A phenylalanine on a strand of the target, a Calditrichota Hsp20/alpha crystallin family protein, lay near the middle of the binding site, among other aromatic side chains, loops and a short helix. The binder was a nanobody, numbered here sequentially along its chain. All structures and all statements about binding came from computation, with no experimental measurement behind them.

Target sequence: MTDPKHHSLKPATSTSLQLISPVRADLLPRPRYYLVPEVEIIATAQEILLIIDMPGVPDEWLDVVLDRDQLTVEGIVRMPAEIAANERHFFAFRRQFRIEESIDRRKVSGSFRDGELRIHLPRQDGAKPVKIRIK

Starting nanobody: QVQLQESGGGSVQAGGSLRLSCVASGSTFRIIARDWYRQAPGKQRELVAGINSFGSTDYGDFVKGRFTISRDNAKNTVYLQMDSLKPEDTAVYYCAAIVLTRGGVIILYWGHGTQVTVSS

Folding the sequences together gives this model.
């Protein structure tokens, strides 16, 4: 049993997914104000890369959930003490993405550093270009 | 640096209305929320209302639909419409601006406050 308040993203070692269940979000401060993070999307034949900017979010307050084709990112911003003492004034970045069927959901991975979340969405092998041989 | 100036306070009889204004000036582009707080003598400062940069609002439980926060971005102004005022609403009302810097630091700026007095 883990301490959900300090729980990082679950390692992708078993499923190639890093998921934080909604239960973990229940153990963090509840945000009253939502911000939309800036996002850069880089698409190649091999993958889609999401670069999501969430300044002020500590690692332990980041929540990334892939449920069917819905990828939800939420990061709670660390607040100054005078605001944090009033439990109703937390800010969170939140953004949702619809994930293409061509993405291999078993191989989704991510990293988070200095307020920047990178999510790798590899395409399935059958969705990659194939050179057709003509007899 | 953000500077905040409240106006619109005053005295009113119970059941009356007042509209408070808070003008923001200075480096306003990183303000992520504008709030109203109040503090009565001998009591802790408490949230009255807030509005974020996307227009989502929140209210203290005691408001019970009597107050409405709104904004005019062109004037860098937030308003608090206070209806059905009660003597218990007597307090100094403060506006606040919450800034999120590029480095991820939250900075809170306060106005000087405006007195609201509601008599029976």
């Amino acid at each position: 049993m883990t301490d959900p308040k300090h729980h990082s993203l679950k390692p992708a070692t078993s499923t190639s997914l890093q998921l934080i269940s909604p239960v973990r979000a229940d153990l963090l401060p509840r945000p009253r104000y939502y911000l939309v993070p800036e996002v850069e999307i880089i698409a190649t034949a091999q993958e889609i890369l999401l670069i999501i900017d969430m300044p002020g979010v500590p690692d332990e307050w980041l929540d990334v959930v892939l449920d069917r084709d819905q990828l939800t990112v939420e990061g709670i911003v660390r607040m100054p003490a005078e605001i944090a003492a009033n439990e109703r004034h937390f800010f969170a970045f939140r953004r949702q993405f619809r994930i293409e069927e061509s993405i291999d959901r078993r191989k989704v991975s991510g990293s988070f550093r200095d307020g920047e979340l990178r999510i790798h969405l590899p395409r399935q092998d059958g969705a990659k270009p194939v050179k057709i041989r003509i007899k | 640096q953000v500077q905040l100036q409240e106006s619109g306070g005053g005295s009113v009889q119970a059941g009356g209305s007042l509209r408070l204004s808070c003008v923001a000036s200075g480096s306003t582009f990183r303000i992520i929320a504008r709030d109203w707080y109040r503090q009565a003598p001998g009591k802790q400062r408490e949230l009255v209302a807030g509005i974020n940069s996307f227009g989502s609002t929140d209210y203290g439980d005691f408001v019970k639909g009597r107050f409405t926060i709104s904004r005019d971005n062109a004037k860098n102004t937030v308003y608090l419409q206070m209806d059905s005022l009660k003597p218990e609403d007597t307090a100094v009302y403060y506006c606040a601006a919450i800034v999120l810097t590029r480095g991820g630091v939250i900075i809170l700026y306060w106005g000087h406050g405006t007195q609201v007095t509601v008599s029976s």

That phenylalanine was Phe91, and the binder's Ile32, Ala33 and Ile98 rested against it. The starting nanobody served as the initial working design, and each round was compared with the working design of the time.

Round 1 made the change Leu108Met in CDR3, and predicted binding stayed about the same. Leucine had touched the target's Glu82 and Ile83, while methionine, also hydrophobic but more flexible, touched only Ile83. The working design kept leucine.

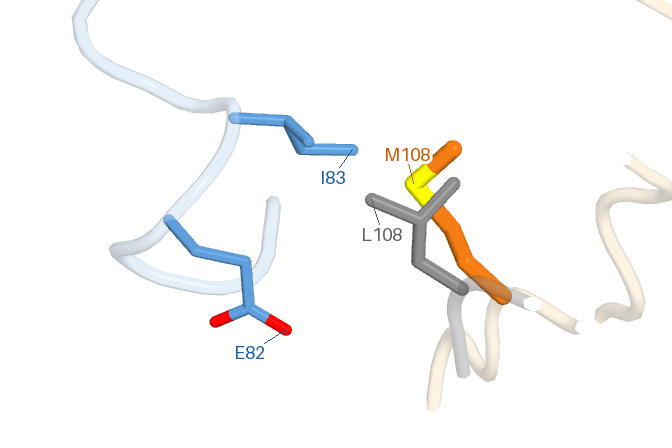
Leu108Met beside target Glu82 and Ile83, with the old side chain gray, the new one orange and target residues blue. These views use one predicted model apiece and draw its polar contacts as dashes; only those that persist from model to model count as bonds in the text.

In round 2, Ile98Pro in CDR3 was predicted to diminish binding. Isoleucine had packed against the target's Phe91, and the variant could not be placed reliably. Proline has less reach and no backbone NH, so it may have disturbed both the packing and the loop's base.

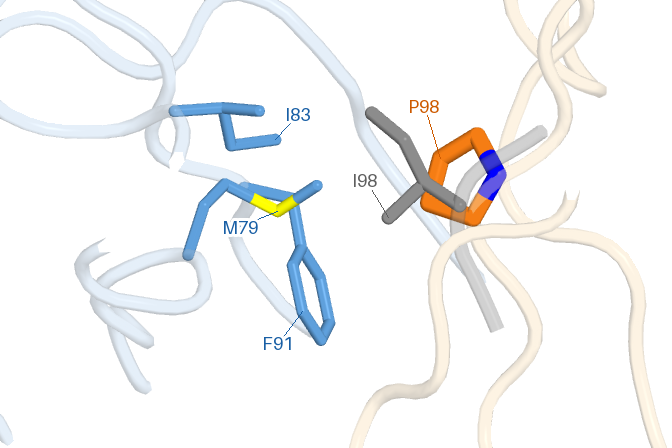
Ile98Pro with target Met79, Ile83 and Phe91.

With Gly104Tyr in round 3, computed binding went down. This CDR3 glycine had grazed the target's Pro55 and Gly56, and no dependable model of the new complex emerged. A ring may have needed more room than the loop offered.

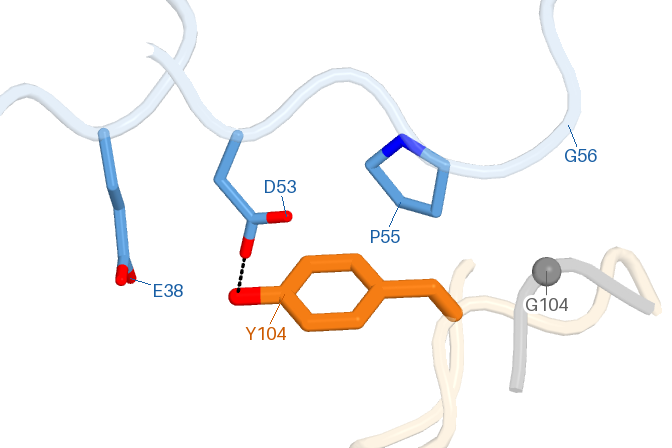
Gly104Tyr near target Glu38, Asp53, Pro55 and Gly56.

Round 4 tried Phe54Leu in CDR2, and the predicted effect was neutral. Leucine lay against the target's Leu35 and Val36 as phenylalanine had, although the binder's Leu108 lost touch with target Glu82. The ring appeared dispensable, but the change was not adopted.

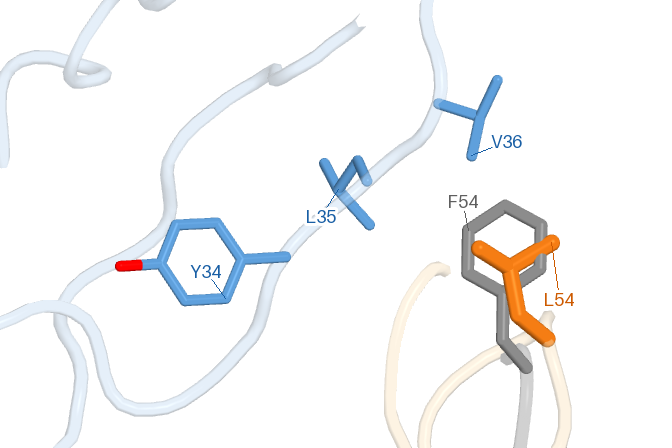
Phe54Leu beside target Tyr34, Leu35 and Val36.

Ser56Thr, also in CDR2, left computed binding essentially level in round 5. Both residues only brushed the target's Tyr33, so the added methyl group probably had little to pack against. Serine stayed.

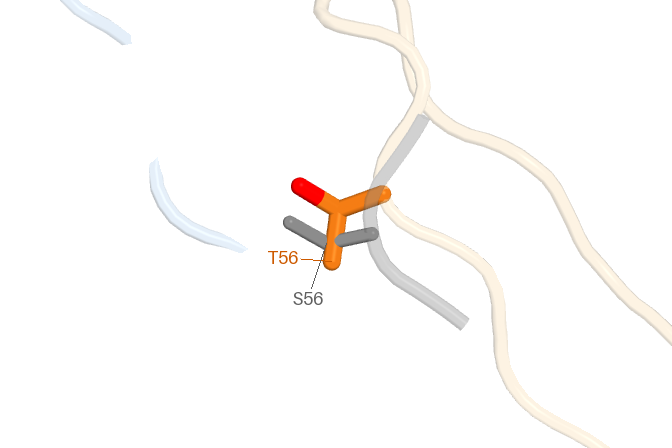
Ser56Thr, with no target residue close enough to be drawn.

Round 6 introduced Leu100Lys in CDR3, and predicted binding was weaker. Leucine had rested on the target's Phe93, whereas the lysine variant found no convincing fit. A charged group is costly to strip of water, which plausibly made it a poor partner for this hydrophobic patch.

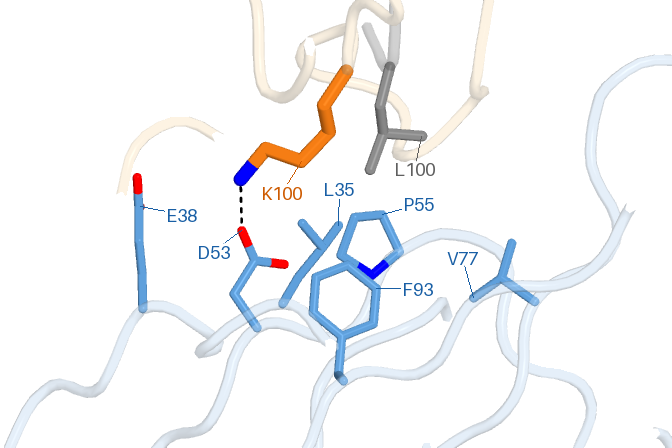
Leu100Lys among target Leu35, Glu38, Asp53, Pro55, Val77 and Phe93.

For Asn52Phe in round 7, the predicted effect was negative. The CDR2 asparagine had packed against the target's Tyr33 and hydrogen-bonded to the backbone of its Tyr34. The variant's placement was uncertain, but a rigid ring may have been too bulky here.

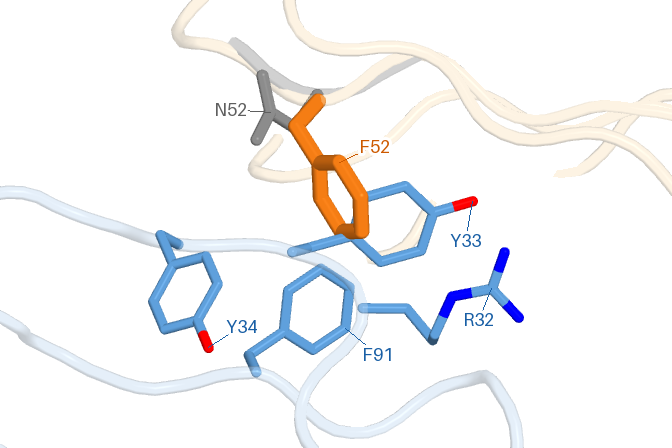
Asn52Phe overlaid on the earlier complex, with target Arg32, Tyr33, Tyr34 and Phe91.

Round 8 combined Ile32Phe and Asp35Lys in CDR1 with Phe54Asp, and computed binding went down. Ile32 had packed against target Leu35 and Phe91, Asp35 had hydrogen-bonded to target Tyr33, and Phe54 had covered target Leu35 and Val36. No reliable complex resulted, and the added bulk, reversed charge and new acid could not be judged separately.

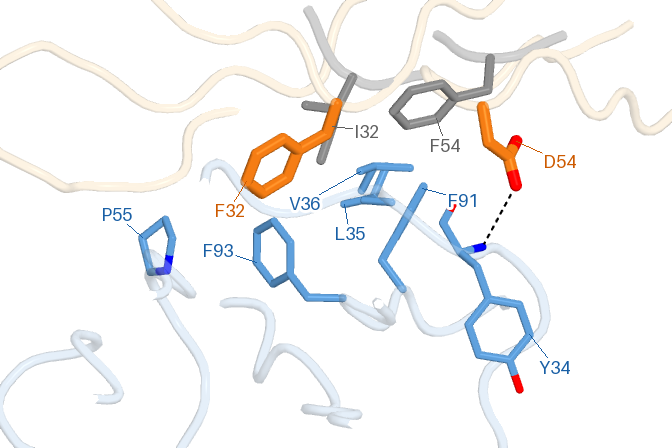
Ile32Phe and Phe54Asp with target Tyr34, Leu35, Val36, Pro55, Phe91 and Phe93.

Together, Tyr59Glu, Arg102Met and Gly104Leu were predicted to diminish binding in round 9. Tyr59 in CDR2 had hydrogen-bonded to the target's Arg88 through its backbone, which glutamate could in principle also do. The CDR3 residues Arg102 and Gly104 had lightly touched target Pro55. With the variant's position unresolved, the cause remained open.

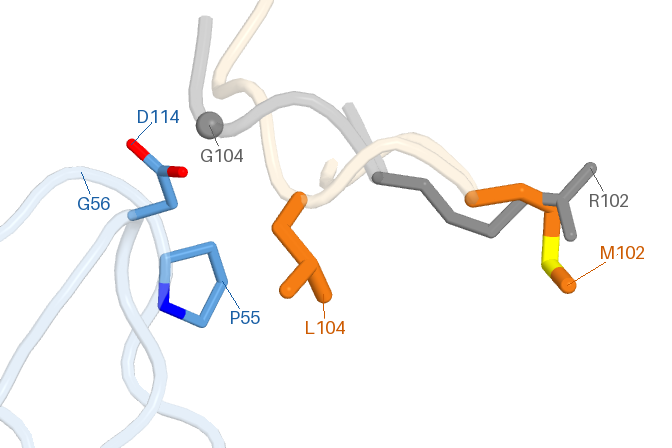
Gly104Leu and Arg102Met near target Pro55, Gly56 and Asp114.

Round 10 grouped Ala33Leu, Arg102Phe and Gly104Leu, and predicted binding was weaker. Ala33 in CDR1 had sat against the target's Phe91, where leucine might have been crowded, but there was no trustworthy model to check. Loss of Gly104, shared with rounds 3 and 9, was another suspect. The starting nanobody remained the working design.

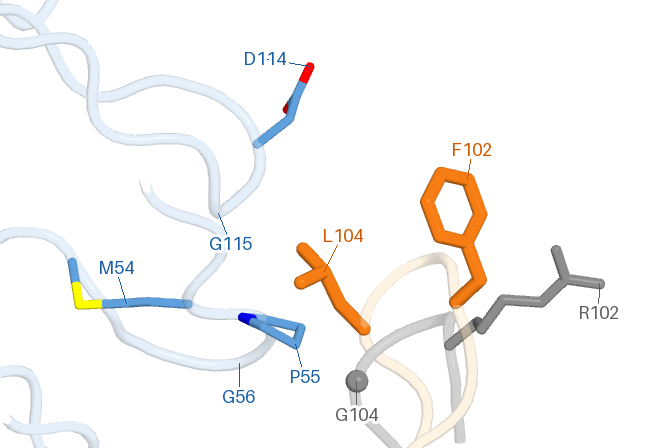
Gly104Leu and Arg102Phe near target Met54, Pro55, Gly56, Asp114 and Gly115.

Round 11 brought together Arg30Asn, Asn52Ile and Leu108Met, and computed binding went up. Position 30 in CDR1 made no lasting contact before or after, and Met108 again touched only target Ile83. Ile52 gave up the hydrogen bond to the target's Tyr34 but packed against both its Tyr33 and Phe91. A branched hydrophobic side chain may have fitted between these rings where phenylalanine could not, though this change was never tested alone. All three entered the working design.

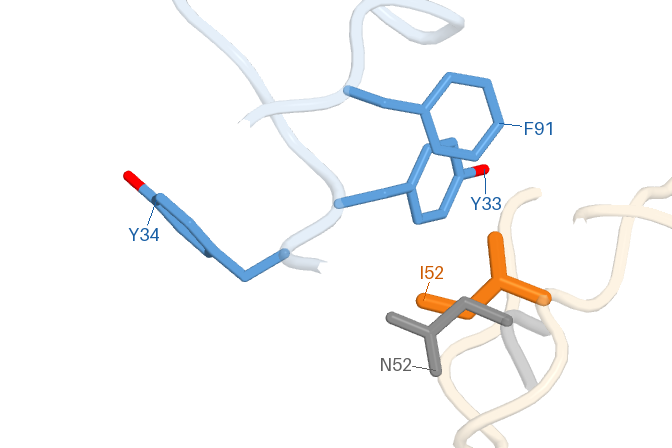
Asn52Ile with target Tyr33, Tyr34 and Phe91.

In round 12, Ala33Ser was predicted to boost binding. Serine kept alanine's contact with the target's Phe91 and added a hydrogen bond to its Arg88. The hydroxyl apparently supplied a polar contact with little extra bulk, and the change was carried forward.

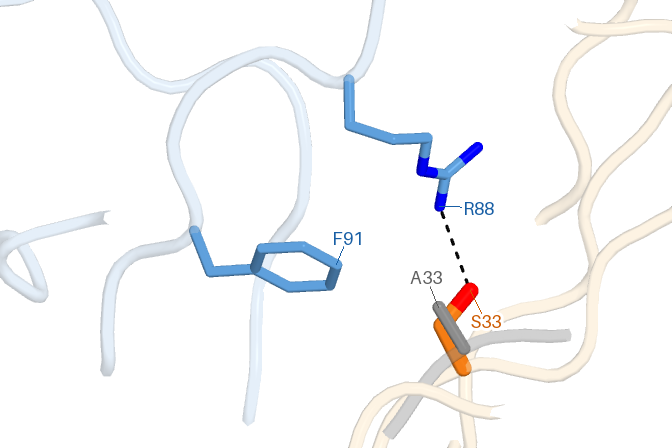
Ala33Ser beside target Arg88 and Phe91.

Round 13 tested Thr101Asp in CDR3, and the predicted effect was negative. Either residue only skimmed the target's Pro55, so the local contacts explained little. Elsewhere, the binder's Ser33 stopped packing against target Phe91, and its Asp58 against target Arg32, suggesting a small shift across the interface.

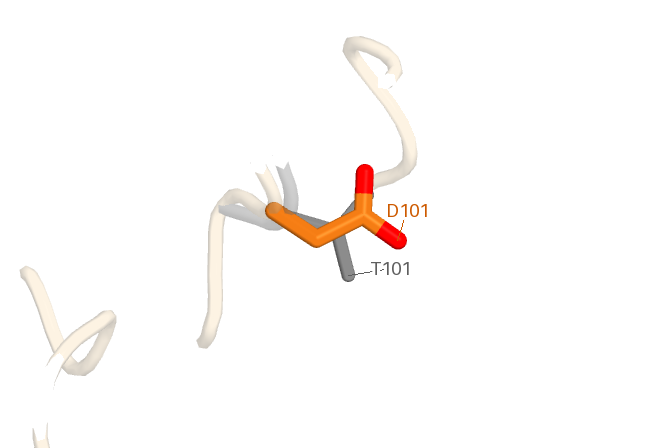
Thr101Asp, with no target residue near enough to be shown.

With Phe54Ser in round 14, predicted binding was stronger. The packing against target Leu35 and Val36 disappeared, and serine made only glancing contact with target Tyr34. The contacts did not account for the gain, although a small polar residue may have let CDR2 settle more comfortably than phenylalanine or leucine did. Serine joined the working design.

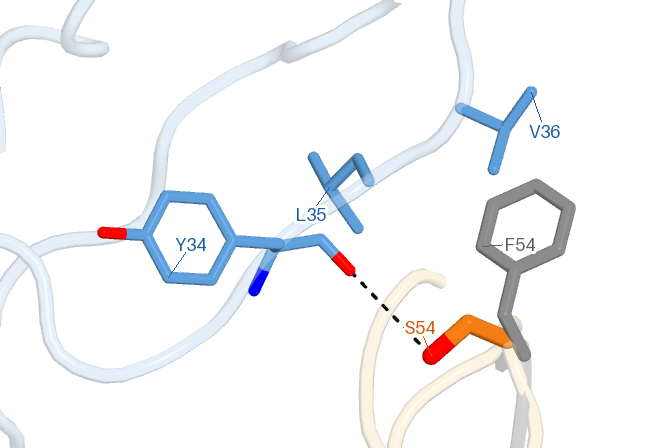
Phe54Ser with target Tyr34, Leu35 and Val36.

Round 15 made the change Gly104Asn, and computed binding went down sharply. Glycine's light touch on the target's Pro55 and Gly56 gave way to a complex that could not be modelled with confidence. Aromatic, aliphatic and polar replacements had now all fared poorly, leucine only alongside other changes. The loop probably needed glycine's small size or backbone freedom.

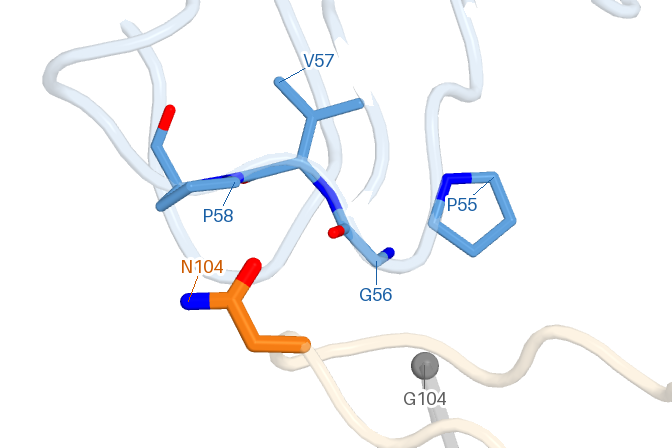
Gly104Asn near target Pro55, Gly56, Val57 and Pro58.

Asp58Gly, in CDR2, was predicted to diminish binding in round 16. Aspartate had formed a salt bridge with the target's Arg32, and had both hydrogen-bonded to and packed against its Tyr33. Glycine hardly reached that tyrosine. A regained contact between binder Leu47 and target His89 apparently could not make up for the missing carboxylate.

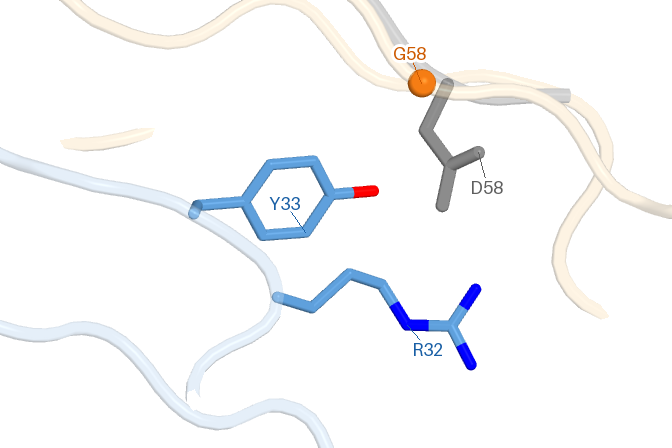
Asp58Gly beside target Arg32 and Tyr33.

Round 17 put Ile106Lys into CDR3, and predicted binding was far weaker. Isoleucine had nestled among the target's Val77, Met79, Pro80 and Ile83. The variant docked differently, with lysine forming a salt bridge to target Asp63, pairing backbones with Val64 and Leu66, and packing against Val65. The original hydrophobic patch probably could not accommodate a charge.

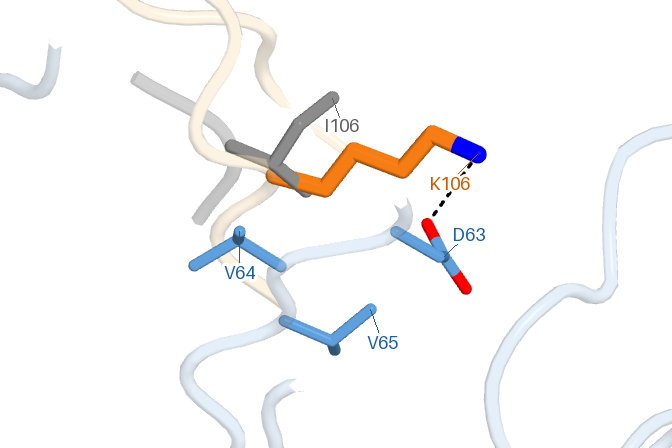
Ile106Lys, with the two binders superimposed, near target Asp63, Val64 and Val65.

In round 18, Ile106Leu had a positive predicted effect. Leucine kept the contacts with target Val77, Met79, Pro80 and Ile83, while the binder's Met108 and Trp110 gained packing against target Asn86. Moving the side chain's branch point may have seated CDR3 better against the helix. The change was kept.

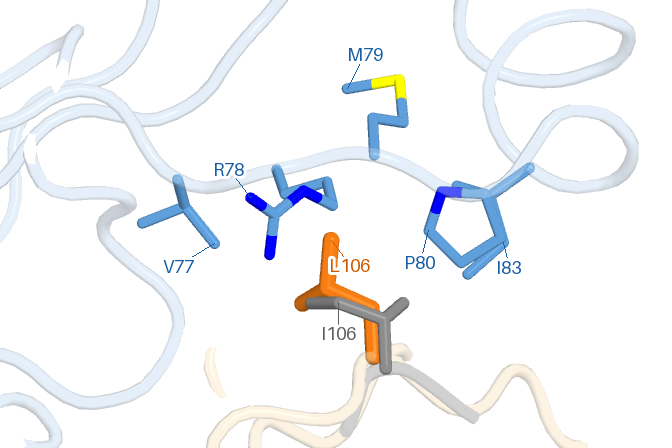
Ile106Leu among target Val77, Arg78, Met79, Pro80 and Ile83.

This working design was the best overall, carrying Arg30Asn, Ala33Ser, Asn52Ile, Phe54Ser, Ile106Leu and Leu108Met. Its interface was confidently modelled, and its predicted binding was far stronger than that of the starting nanobody.

Final nanobody: QVQLQESGGGSVQAGGSLRLSCVASGSTFNIISRDWYRQAPGKQRELVAGIISSGSTDYGDFVKGRFTISRDNAKNTVYLQMDSLKPEDTAVYYCAAIVLTRGGVLIMYWGHGTQVTVSS

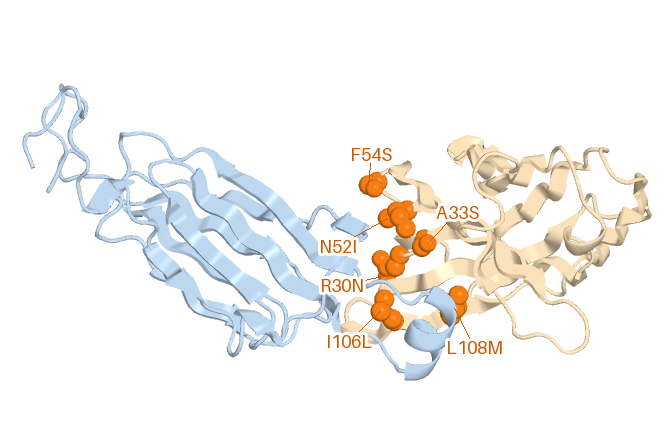
The final complex, with the target pale blue, the binder pale orange and side chains that differ from the start as orange spheres.

Overall, the predictions favored compact, mostly hydrophobic side chains around the target's Phe91, supplied by binder Ile32, Ile52 and Ile98. A small serine suited binder position 33, although its hydrogen bond to target Arg88 was absent from the final model. In CDR3, Leu100 covered target Pro55 and Phe93, and Leu106 filled the patch formed by target Val77, Met79, Pro80 and Ile83. The binder's Tyr37, Met108 and Trp110 met the helix at target Asn86. At the polar edge, the predictions favored aspartate at binder position 58, facing target Arg32 and Tyr33, along with serine at 54 and glycine at 104. They argued against lysine at binder positions 100 and 106, proline at 98, aspartate at 101, phenylalanine at 52 and any of the side chains tried at 104.